Side-chain replacements in a minibinder against a Nitrospira PBS-linker domain-containing protein

The binder covered a mostly helical surface of a PBS-linker domain-containing protein from Nitrospira, where exposed nonpolar side chains lay among polar and charged ones. All structures and binding effects described here were predicted by computation, and none was measured.

Target sequence, possibly one domain of the protein: MLGISAPCFSEVEAAKEWAPQEVTAILAQSYGQLLMRPMGMEPSSLQKNEADQQRYMVQSGYALQLAKGEKSVKQIVEAIALSSEFNAKWITPHMGTAQTGSAPGVPPVAAPEKAIDSLYCALLGRRVDSVSLASARKDLVSSGFERVIRDVIDGKEYRDRFGDAKVPQVSSEKQAAVGCPQVAL

Starting binder, 67 residues: MLERAIRIYDRVKRYGKKYPGDKEKIREILEEAKEELKELLKEDGSDNSWLIQIILGRVKFKLRKLQ

Here is the predicted structure of the unmutated complex.
Amino acid sequence: MLGISAPCFSEVEAAKEWAPQEVTAILAQSYGQLLMRPMGMEPSSLQKNEADQQRYMVQSGYALQLAKGEKSVKQIVEAIALSSEFNAKWITPHMGTAQTGSAPGVPPVAAPEKAIDSLYCALLGRRVDSVSLASARKDLVSSGFERVIRDVIDGKEYRDRFGDAKVPQVSSEKQAAVGCPQVAL
Amino acid sequence: MLERAIRIYDRVKRYGKKYPGDKEKIREILEEAKEELKELLKEDGSDNSWLIQIILGRVKFKLRKLQ
């Protein structure tokens, strides 16, 4: 008789199965907060350009995963935060360069501290602290922003505030009040 | 009705893995799923109909891209 010493056996247990109205609310909140746009699951999207079609397929896939209990809300948030669209809105615009004192012919050096700060603002609604910044810089160098994003979402602060069932909700007014970078679209 | 629609879609996914690259078999599977989902929508008057419509939309899109 084996495998009863712990519930560590293989397959992750199914997450909560969300009702259709809850699925809609979760996805609208996720896309609004993380990508600052509505979700694009209107059937007419399939008859528009390739980008709208792809958005429909990705977003409807998340809807099915939530309804089936295959993914938690946290896992959907993570998938969106790892997307190229999230990167373009929260990370790339804030990848500054250390330009002060740069000599001619020396390439600009990326200065990712503002991008890490932006990421903390997007996911936690606050500026990054010095300890977390130091850790994030090391992970960024070794493993990229993907690792930094996962560390935030899997971290204690995220877990305590949102668990696996809540979408991060931070108003742009609160972000501005704590000095978070504004994300323009 | 939603559970039935999910089972239809899961069958499509299983058969897609079973016959990778067999466009004619995949088309046959998708066409059958499309008709089954249309019939479910005729029977369903619940709050779940939009999710069934989403599943149908995904099947129609896959059929269109299969070429």
């Amino acid at each position: 008789m084996l495998g009863i010493s712990a519930p560590c056996f293989s397959e992750v247990e199914a997450a909560k199965e969300w009702a259709p109205q809850e699925v809609t609310a979760i996805l609208a909140q996720s896309y609004g907060q993380l990508l600052m746009r509505p979700m694009g699951m209107e059937p007419s999207s399939l008859q528009k350009n390739e980008a709208d079609q792809q958005r429909y397929m990705v977003q409807s896939g998340y809807a099915l995963q939530l309804a089936k209990g295959e993914k938690s809300v946290k896992q959907i948030v993570e998938a969106i935060a790892l997307s190229s669209e999230f990167n373009a809105k929260w990370i790339t615009p804030h990848m500054g360069t250390a330009q002060t004192g740069s000599a001619p012919g020396v390439p600009p050096v990326a200065a990712p501290e503002k991008a890490i700060d932006s990421l903390y603002c997007a996911l936690l609604g606050r500026r990054v602290d010095s300890v977390s910044l130091a850790s994030a810089r090391k992970d960024l160098v070794s493993s990229g922003f993907e690792r930094v994003i996962r560390d935030v979402i899997d971290g204690k602060e995220y877990r305590d505030r949102f668990g696996d069932a809540k979408v991060p909700q931070v108003s742009s007014e609160k972000q501005a009040a704590v000095g978070c970078p504004q994300v323009a679209l | 009705m939603l559970e039935r629609a999910i089972r239809i879609y899961d069958r499509v996914k299983r058969y897609g893995k079973k016959y990778p690259g067999d466009k004619e078999k995949i088309r046959e599977i998708l066409e059958e799923a499309k008709e089954e989902l249309k019939e479910l929508l005729k029977e369903d008057g619940s709050d779940n109909s939009w999710l069934i419509q989403i599943i149908l939309g995904r099947v129609k899109f896959k059929l269109r891209k299969l070429q």

Binder helix 1 lay against target Pro20, Leu64 and Lys68, while helix 3 ran from target Pro20 past Met41, Ser60 and Met57 to Leu46 and Glu50. Each candidate was built from and compared with the reference, meaning the best design so far. Replacements always refer to the binder.

1. Asp10Asn underperformed in silico and was dropped. In helix 1, Asp10 had formed a salt bridge with target Lys68, whereas the candidate could not be placed reliably on the target. Asparagine is similar in size but neutral, which suggested that the charge mattered.

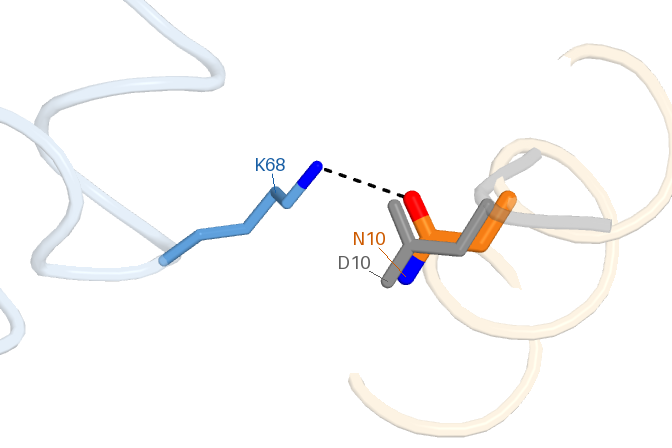
Binder Asp10Asn beside target Lys68, with the old side chain in gray, the new one in orange and target residues in blue. Here and below, any dashes link polar atoms that lie close in one sampled model; the text follows the consensus of the predictions, so the two can differ.

2. Ile6Phe improved the modelled interface greatly and became the reference. From helix 1, isoleucine had reached only target Lys68, while phenylalanine also lay against Leu64 and Ala67. The broad ring probably covered this nonpolar patch more fully, outweighing the loss of a hydrogen bond between binder Ile54 and target Tyr56.

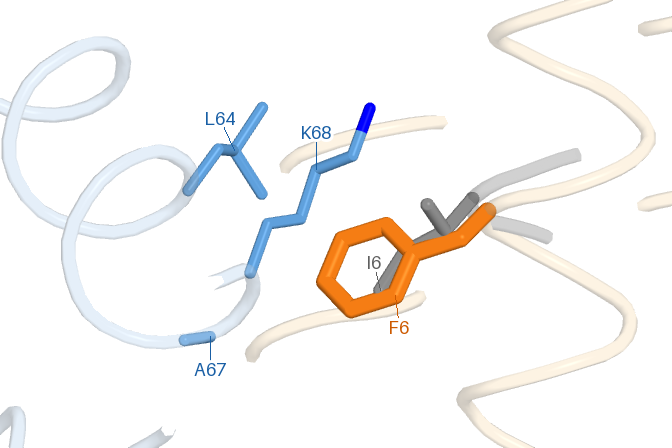
Ile6Phe with target Leu64, Ala67 and Lys68.

3. Phe61Tyr was predicted to be neutral, and the reference stood. Either ring at this helix 3 position rested against target Leu46, Gln53 and Met57, so the added hydroxyl appeared to be tolerated without offering an advantage.

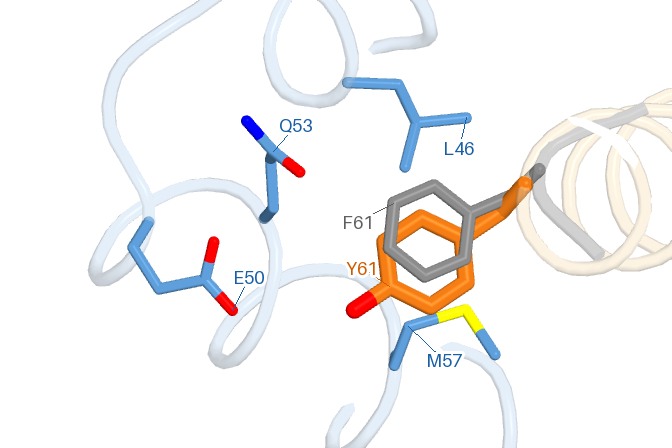
Phe61Tyr with target Leu46, Glu50, Gln53 and Met57.

4. Phe6Leu was disfavored by the calculation. Leucine kept the contact with target Lys68 but gave up Leu64 and Ala67, much like the original isoleucine. Hydrophobicity alone seemed insufficient here, and Phe6 was retained.

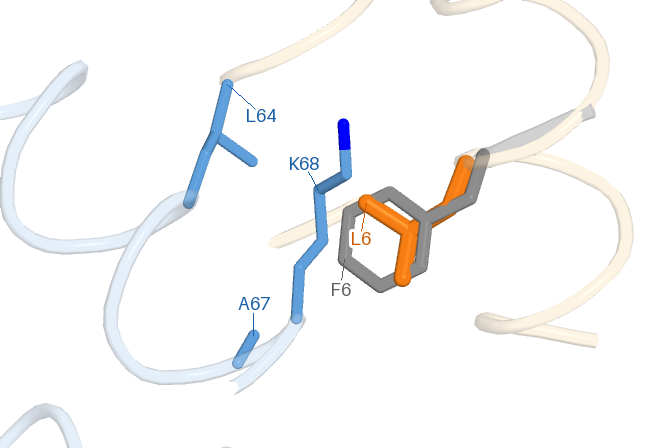
Phe6Leu with target Leu64, Ala67 and Lys68.

5. Asp44Ala + Asn48Asp + Ile54Leu + Phe61Tyr outperformed the reference in silico and replaced it. In helix 3, Ile54 had touched target Ser60 and Leu64; Leu54 met Met41, Tyr56 and Ser60, with a backbone hydrogen bond to Tyr56. Binder Tyr61 kept the ring contacts and now hydrogen-bonded to target Glu50. Binder loop position 44 stayed off the target, and position 48 only grazed target Pro20. A better fit of leucine was plausible, particularly as Phe61Tyr alone had been neutral, but no candidate isolated it.

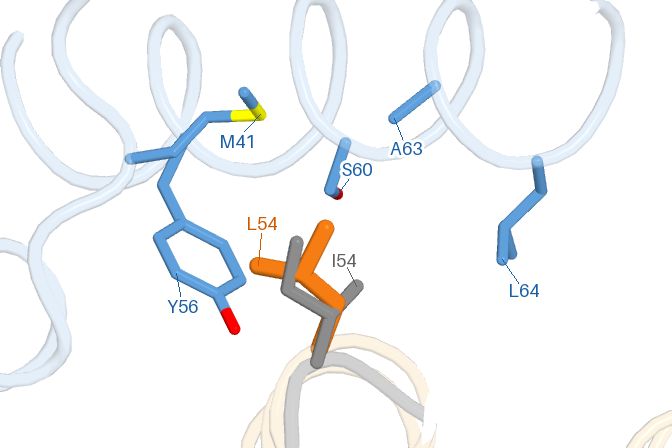
Ile54Leu with target Met41, Tyr56, Ser60, Ala63 and Leu64.

6. Ile26Thr left the modelled interface essentially unchanged and was not kept. Neither side chain at this helix 2 position made lasting contact with the target, consistent with the indifference to a smaller, more polar residue.

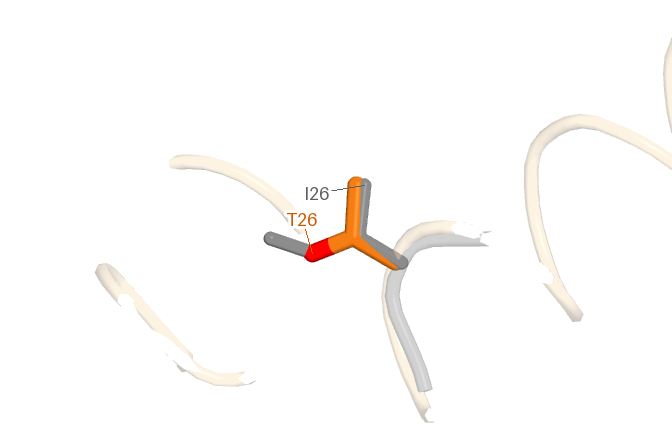
Ile26Thr, with no target residue close enough to be drawn.

7. Lys60Ile was neither favored nor disfavored by the calculation, so the reference remained. Although position 60 belonged to helix 3, neither lysine nor isoleucine engaged the target, and removing the charge had no evident effect.

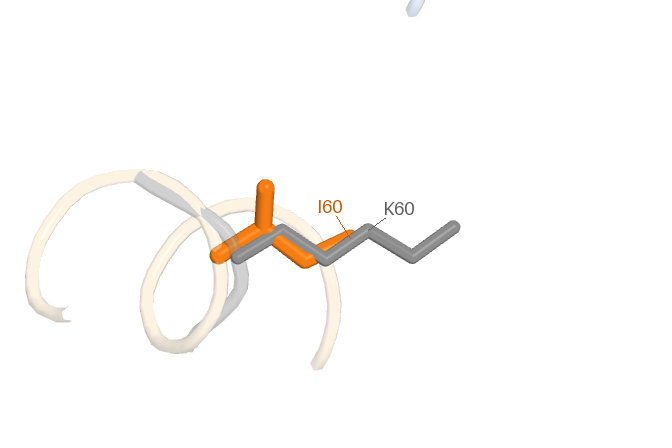
Lys60Ile, with no target residue near enough to appear.

8. Leu2Asp was predicted to be deleterious and was discarded. Near the start of helix 1, leucine had brushed target Pro20, and aspartate lost that contact. Binder Leu51 also left Pro20, and other contacts shifted, including a new salt bridge from binder Lys13 to target Glu70. A charged group probably suited this nonpolar edge poorly.

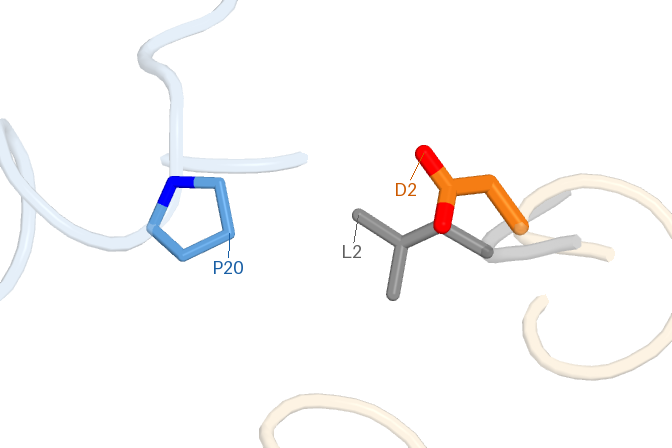
Leu2Asp with target Pro20.

9. Lys13Glu + Tyr19His + Ile55Ala + Lys60Ile was favored by the calculation, and all were carried forward. In helix 1, Lys13 had placed a positive charge near target Lys68; glutamate removed that pairing without forming a steady contact. In helix 3, Ala55 only skimmed target Leu64, against which isoleucine had rested, and binder Leu51 gained contact with target Ala63. The backbone hydrogen bond from binder Leu54 to target Tyr56 was lost. Binder loop position 19 and position 60 remained off the target. Relief of charge repulsion was a reasonable explanation, but was not tested separately.

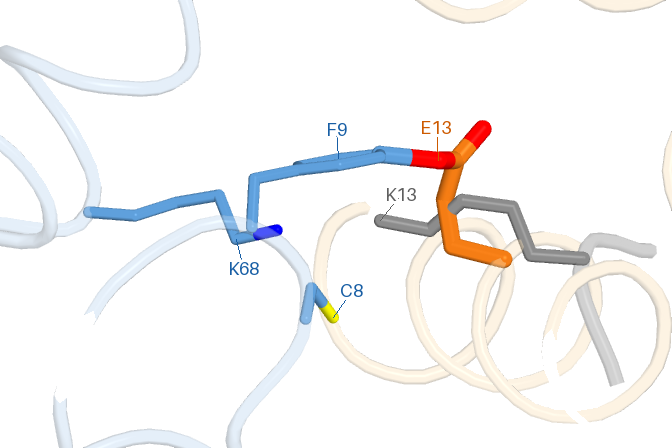
Lys13Glu with target Cys8, Phe9 and Lys68.

10. Leu40Ile made no appreciable difference in silico and was not adopted. This helix 2 position had no steady target contact before or after the exchange of similar nonpolar side chains.

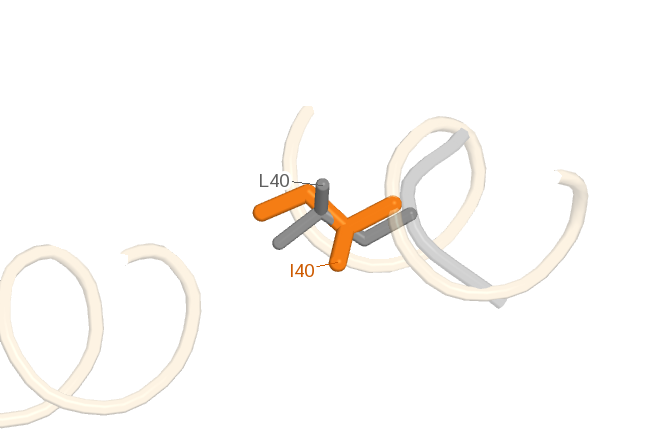
Leu40Ile, with no target residue within drawing range.

11. With Phe6Met, the modelled interface deteriorated sharply, and Phe6 stayed. The ring had covered target Ala67 and Lys68, whereas methionine touched Leu64 and Lys68. Like isoleucine and leucine, it missed Ala67, pointing to a need for a broad, rigid side chain. The contacts alone did not explain the size of the decline.

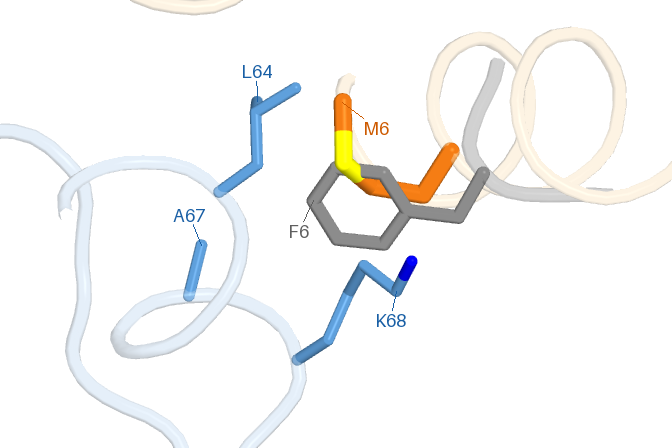
Phe6Met with target Leu64, Ala67 and Lys68.

12. Asp10Trp underperformed the reference in silico and was set aside. Tryptophan lay against target Lys68 and Glu70, ending the like-charge approach to Glu70 but sacrificing the salt bridge to Lys68. Together with the asparagine result, this implied that the negative charge was worth more than added contact area.

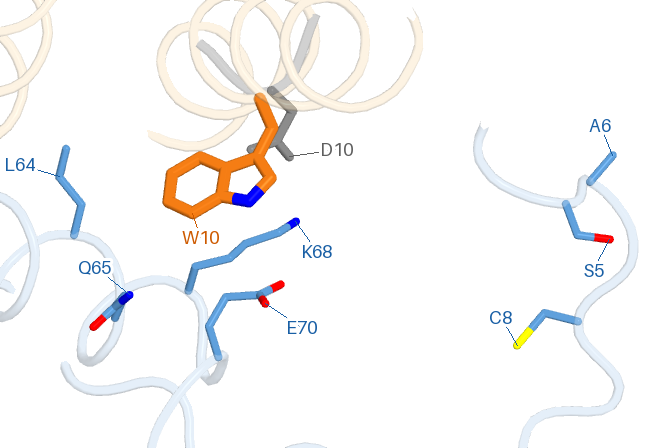
Asp10Trp with nearby target residues, including Leu64, Gln65, Lys68 and Glu70.

13. Lys17His + Asp47Met + Arg58Thr + Arg64Phe was strongly disfavored by the calculation and was rejected. No dependable placement on the target emerged. In helix 3, Arg58 had hydrogen-bonded to target Ser60 and the Met57 backbone, and Arg64 to the target Leu46 backbone. Binder Lys17 in helix 1 had made no steady contact, and loop residue Asp47 had only grazed target Pro20. Loss of the arginine hydrogen bonds was the likeliest cause, although the effects could not be separated.

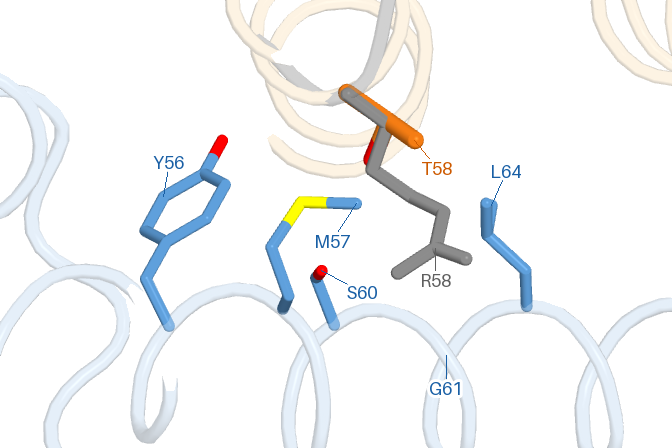
Arg58Thr, laid onto the earlier design's pose, with target Tyr56, Met57, Ser60, Gly61 and Leu64.

14. Trp50Lys was predicted to be beneficial and became the reference. In helix 3, tryptophan had lain against target Val23, Thr24 and Met41; lysine made only light contact with Thr24, Met41 and Glu42, and binder Leu51 left target Ala63. The reduced contact did not explain the gain. A flexible cation might have suited the neighborhood of acidic Glu42, but no salt bridge was seen.

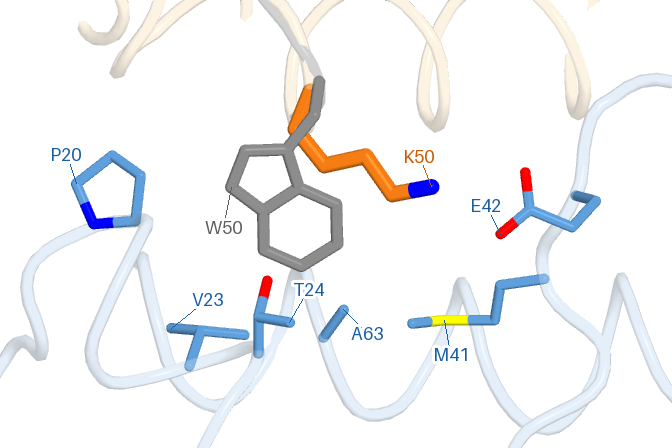
Trp50Lys with nearby target residues, including Val23, Thr24, Met41 and Glu42.

15. Phe6Leu + Lys50Ile + Leu54Phe + Tyr61Phe caused the modelled interface to deteriorate and was not retained. Binder Ile50 settled against target Thr24 and Met41, Phe54 added target Ala63, and Glu13 gained a salt bridge to target Lys68. However, binder Leu6 lost target Ala67, and hydrogen bonds from binder position 61 to target Glu50 and from binder Arg64 to target Gln53 disappeared. Phe6Leu had already been unfavorable alone, so the other replacements could not be judged individually.

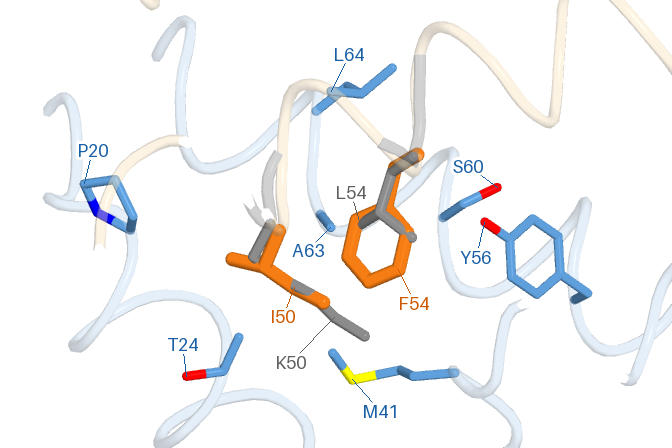
Leu54Phe and Lys50Ile with nearby target residues, including Thr24, Met41, Tyr56, Ser60 and Ala63.

16. Arg58Leu was predicted to be severely deleterious, leaving the reference in place. The candidate had no reliable bound arrangement. Arginine had both lain along target Met57 and Ser60 and hydrogen-bonded to them, and leucine's shorter, nonpolar side chain could not supply those bonds. This supported the inference that Arg58 anchored helix 3, and that its loss could have accounted for candidate 13.

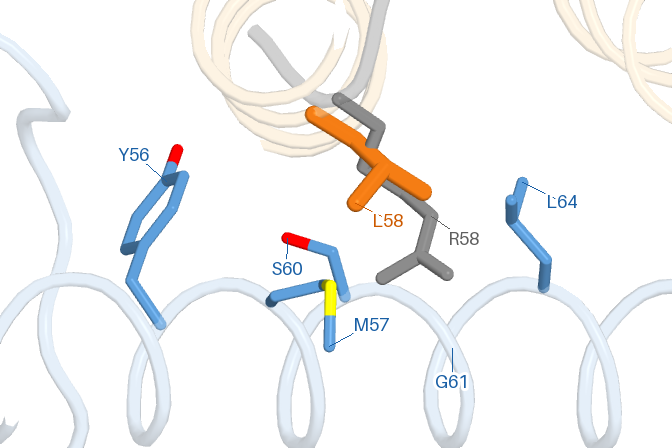
Arg58Leu with target Tyr56, Met57, Ser60, Gly61 and Leu64.

17. Leu2Phe + Phe6Leu + Leu54Ile + Lys65Arg underperformed by a wide margin in silico and was dropped. Binder Phe2 kept target Pro20 and reached Ala67, which position 6 lost. Binder Ile54 traded side-chain contact with target Tyr56 for Leu64, while gaining a backbone hydrogen bond to Tyr56. In helix 3, Arg65 preserved the lysine's salt bridge to target Glu50, but binder Tyr61 lost its hydrogen bond to that residue. Phe6Leu probably contributed, and a ring at position 2 did not rescue the combination.

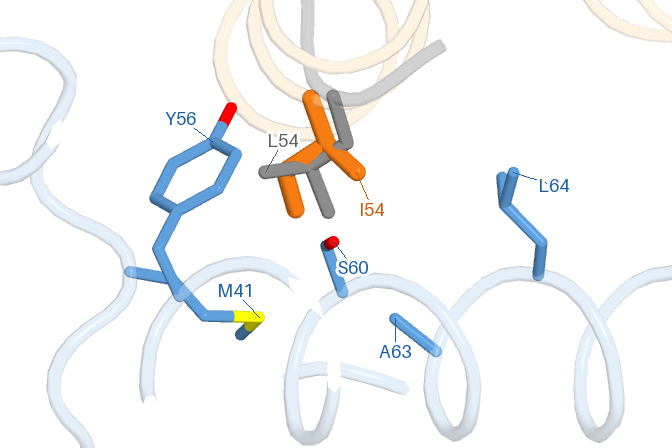
Leu54Ile with target Met41, Tyr56, Ser60, Ala63 and Leu64.

18. Asp47Asn + Leu51Gln + Leu54Ser + Lys65Arg was heavily disfavored by the calculation and was not kept. Its position on the target could not be modelled with confidence. In helix 3, Leu51 had covered target Pro20, and Leu54 had met target Met41, Tyr56 and Ser60. Making both polar probably removed important nonpolar contact. The changes at peripheral Asp47 and salt-bridging Lys65 were more conservative, but their contributions remained unresolved.

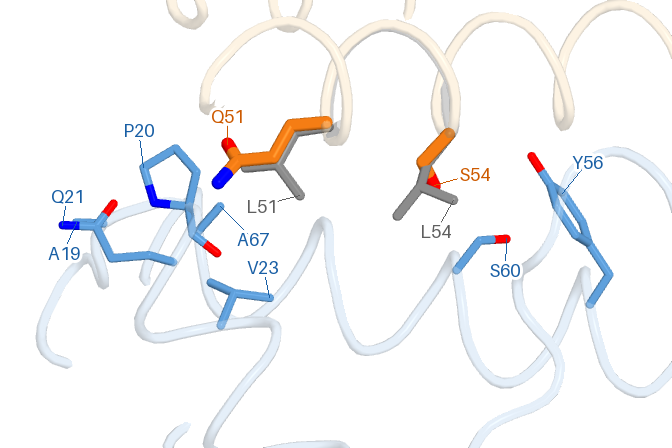
Leu54Ser and Leu51Gln, laid onto the earlier design's pose, with nearby target residues including Pro20, Val23, Tyr56 and Ser60.

Candidate 14 was the best design overall. It far outperformed the start in silico, and its interface was predicted with confidence. It carried Ile6Phe + Lys13Glu + Tyr19His + Asp44Ala + Asn48Asp + Trp50Lys + Ile54Leu + Ile55Ala + Lys60Ile + Phe61Tyr.

Final binder: MLERAFRIYDRVERYGKKHPGDKEKIREILEEAKEELKELLKEAGSDDSKLIQLALGRVIYKLRKLQ

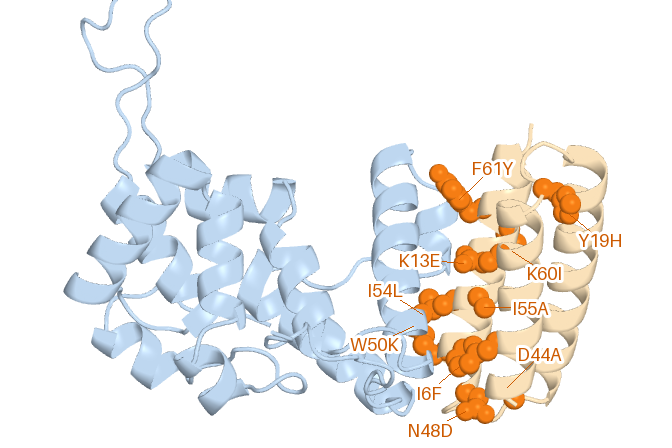
The final complex, with the target in pale blue, the binder in pale orange and side chains that differ from the start as orange spheres.

Against this target, the predictions most clearly favored phenylalanine at binder position 6, over target Ala67 and Lys68; aspartate at 10, paired with target Lys68; and arginine at 58, hydrogen-bonded to target Ser60 and the Met57 backbone. They also favored leucine over aspartate at 2, beside target Pro20, and lysine over tryptophan at 50. Evidence from combined replacements was less direct, but supported nonpolar residues at 51 and 54 and no positive charge at 13. The far end of the modelled interface used an aromatic ring at binder 61 against target Leu46, Gln53 and Met57, binder Arg64 at the target Leu46 backbone, and binder Lys65 opposite target Glu50. The changes to avoid, according to the predictions, were aliphatic residues at 6, loss of the charge at 10, removal of Arg58, and polar residues at 51 and 54 together.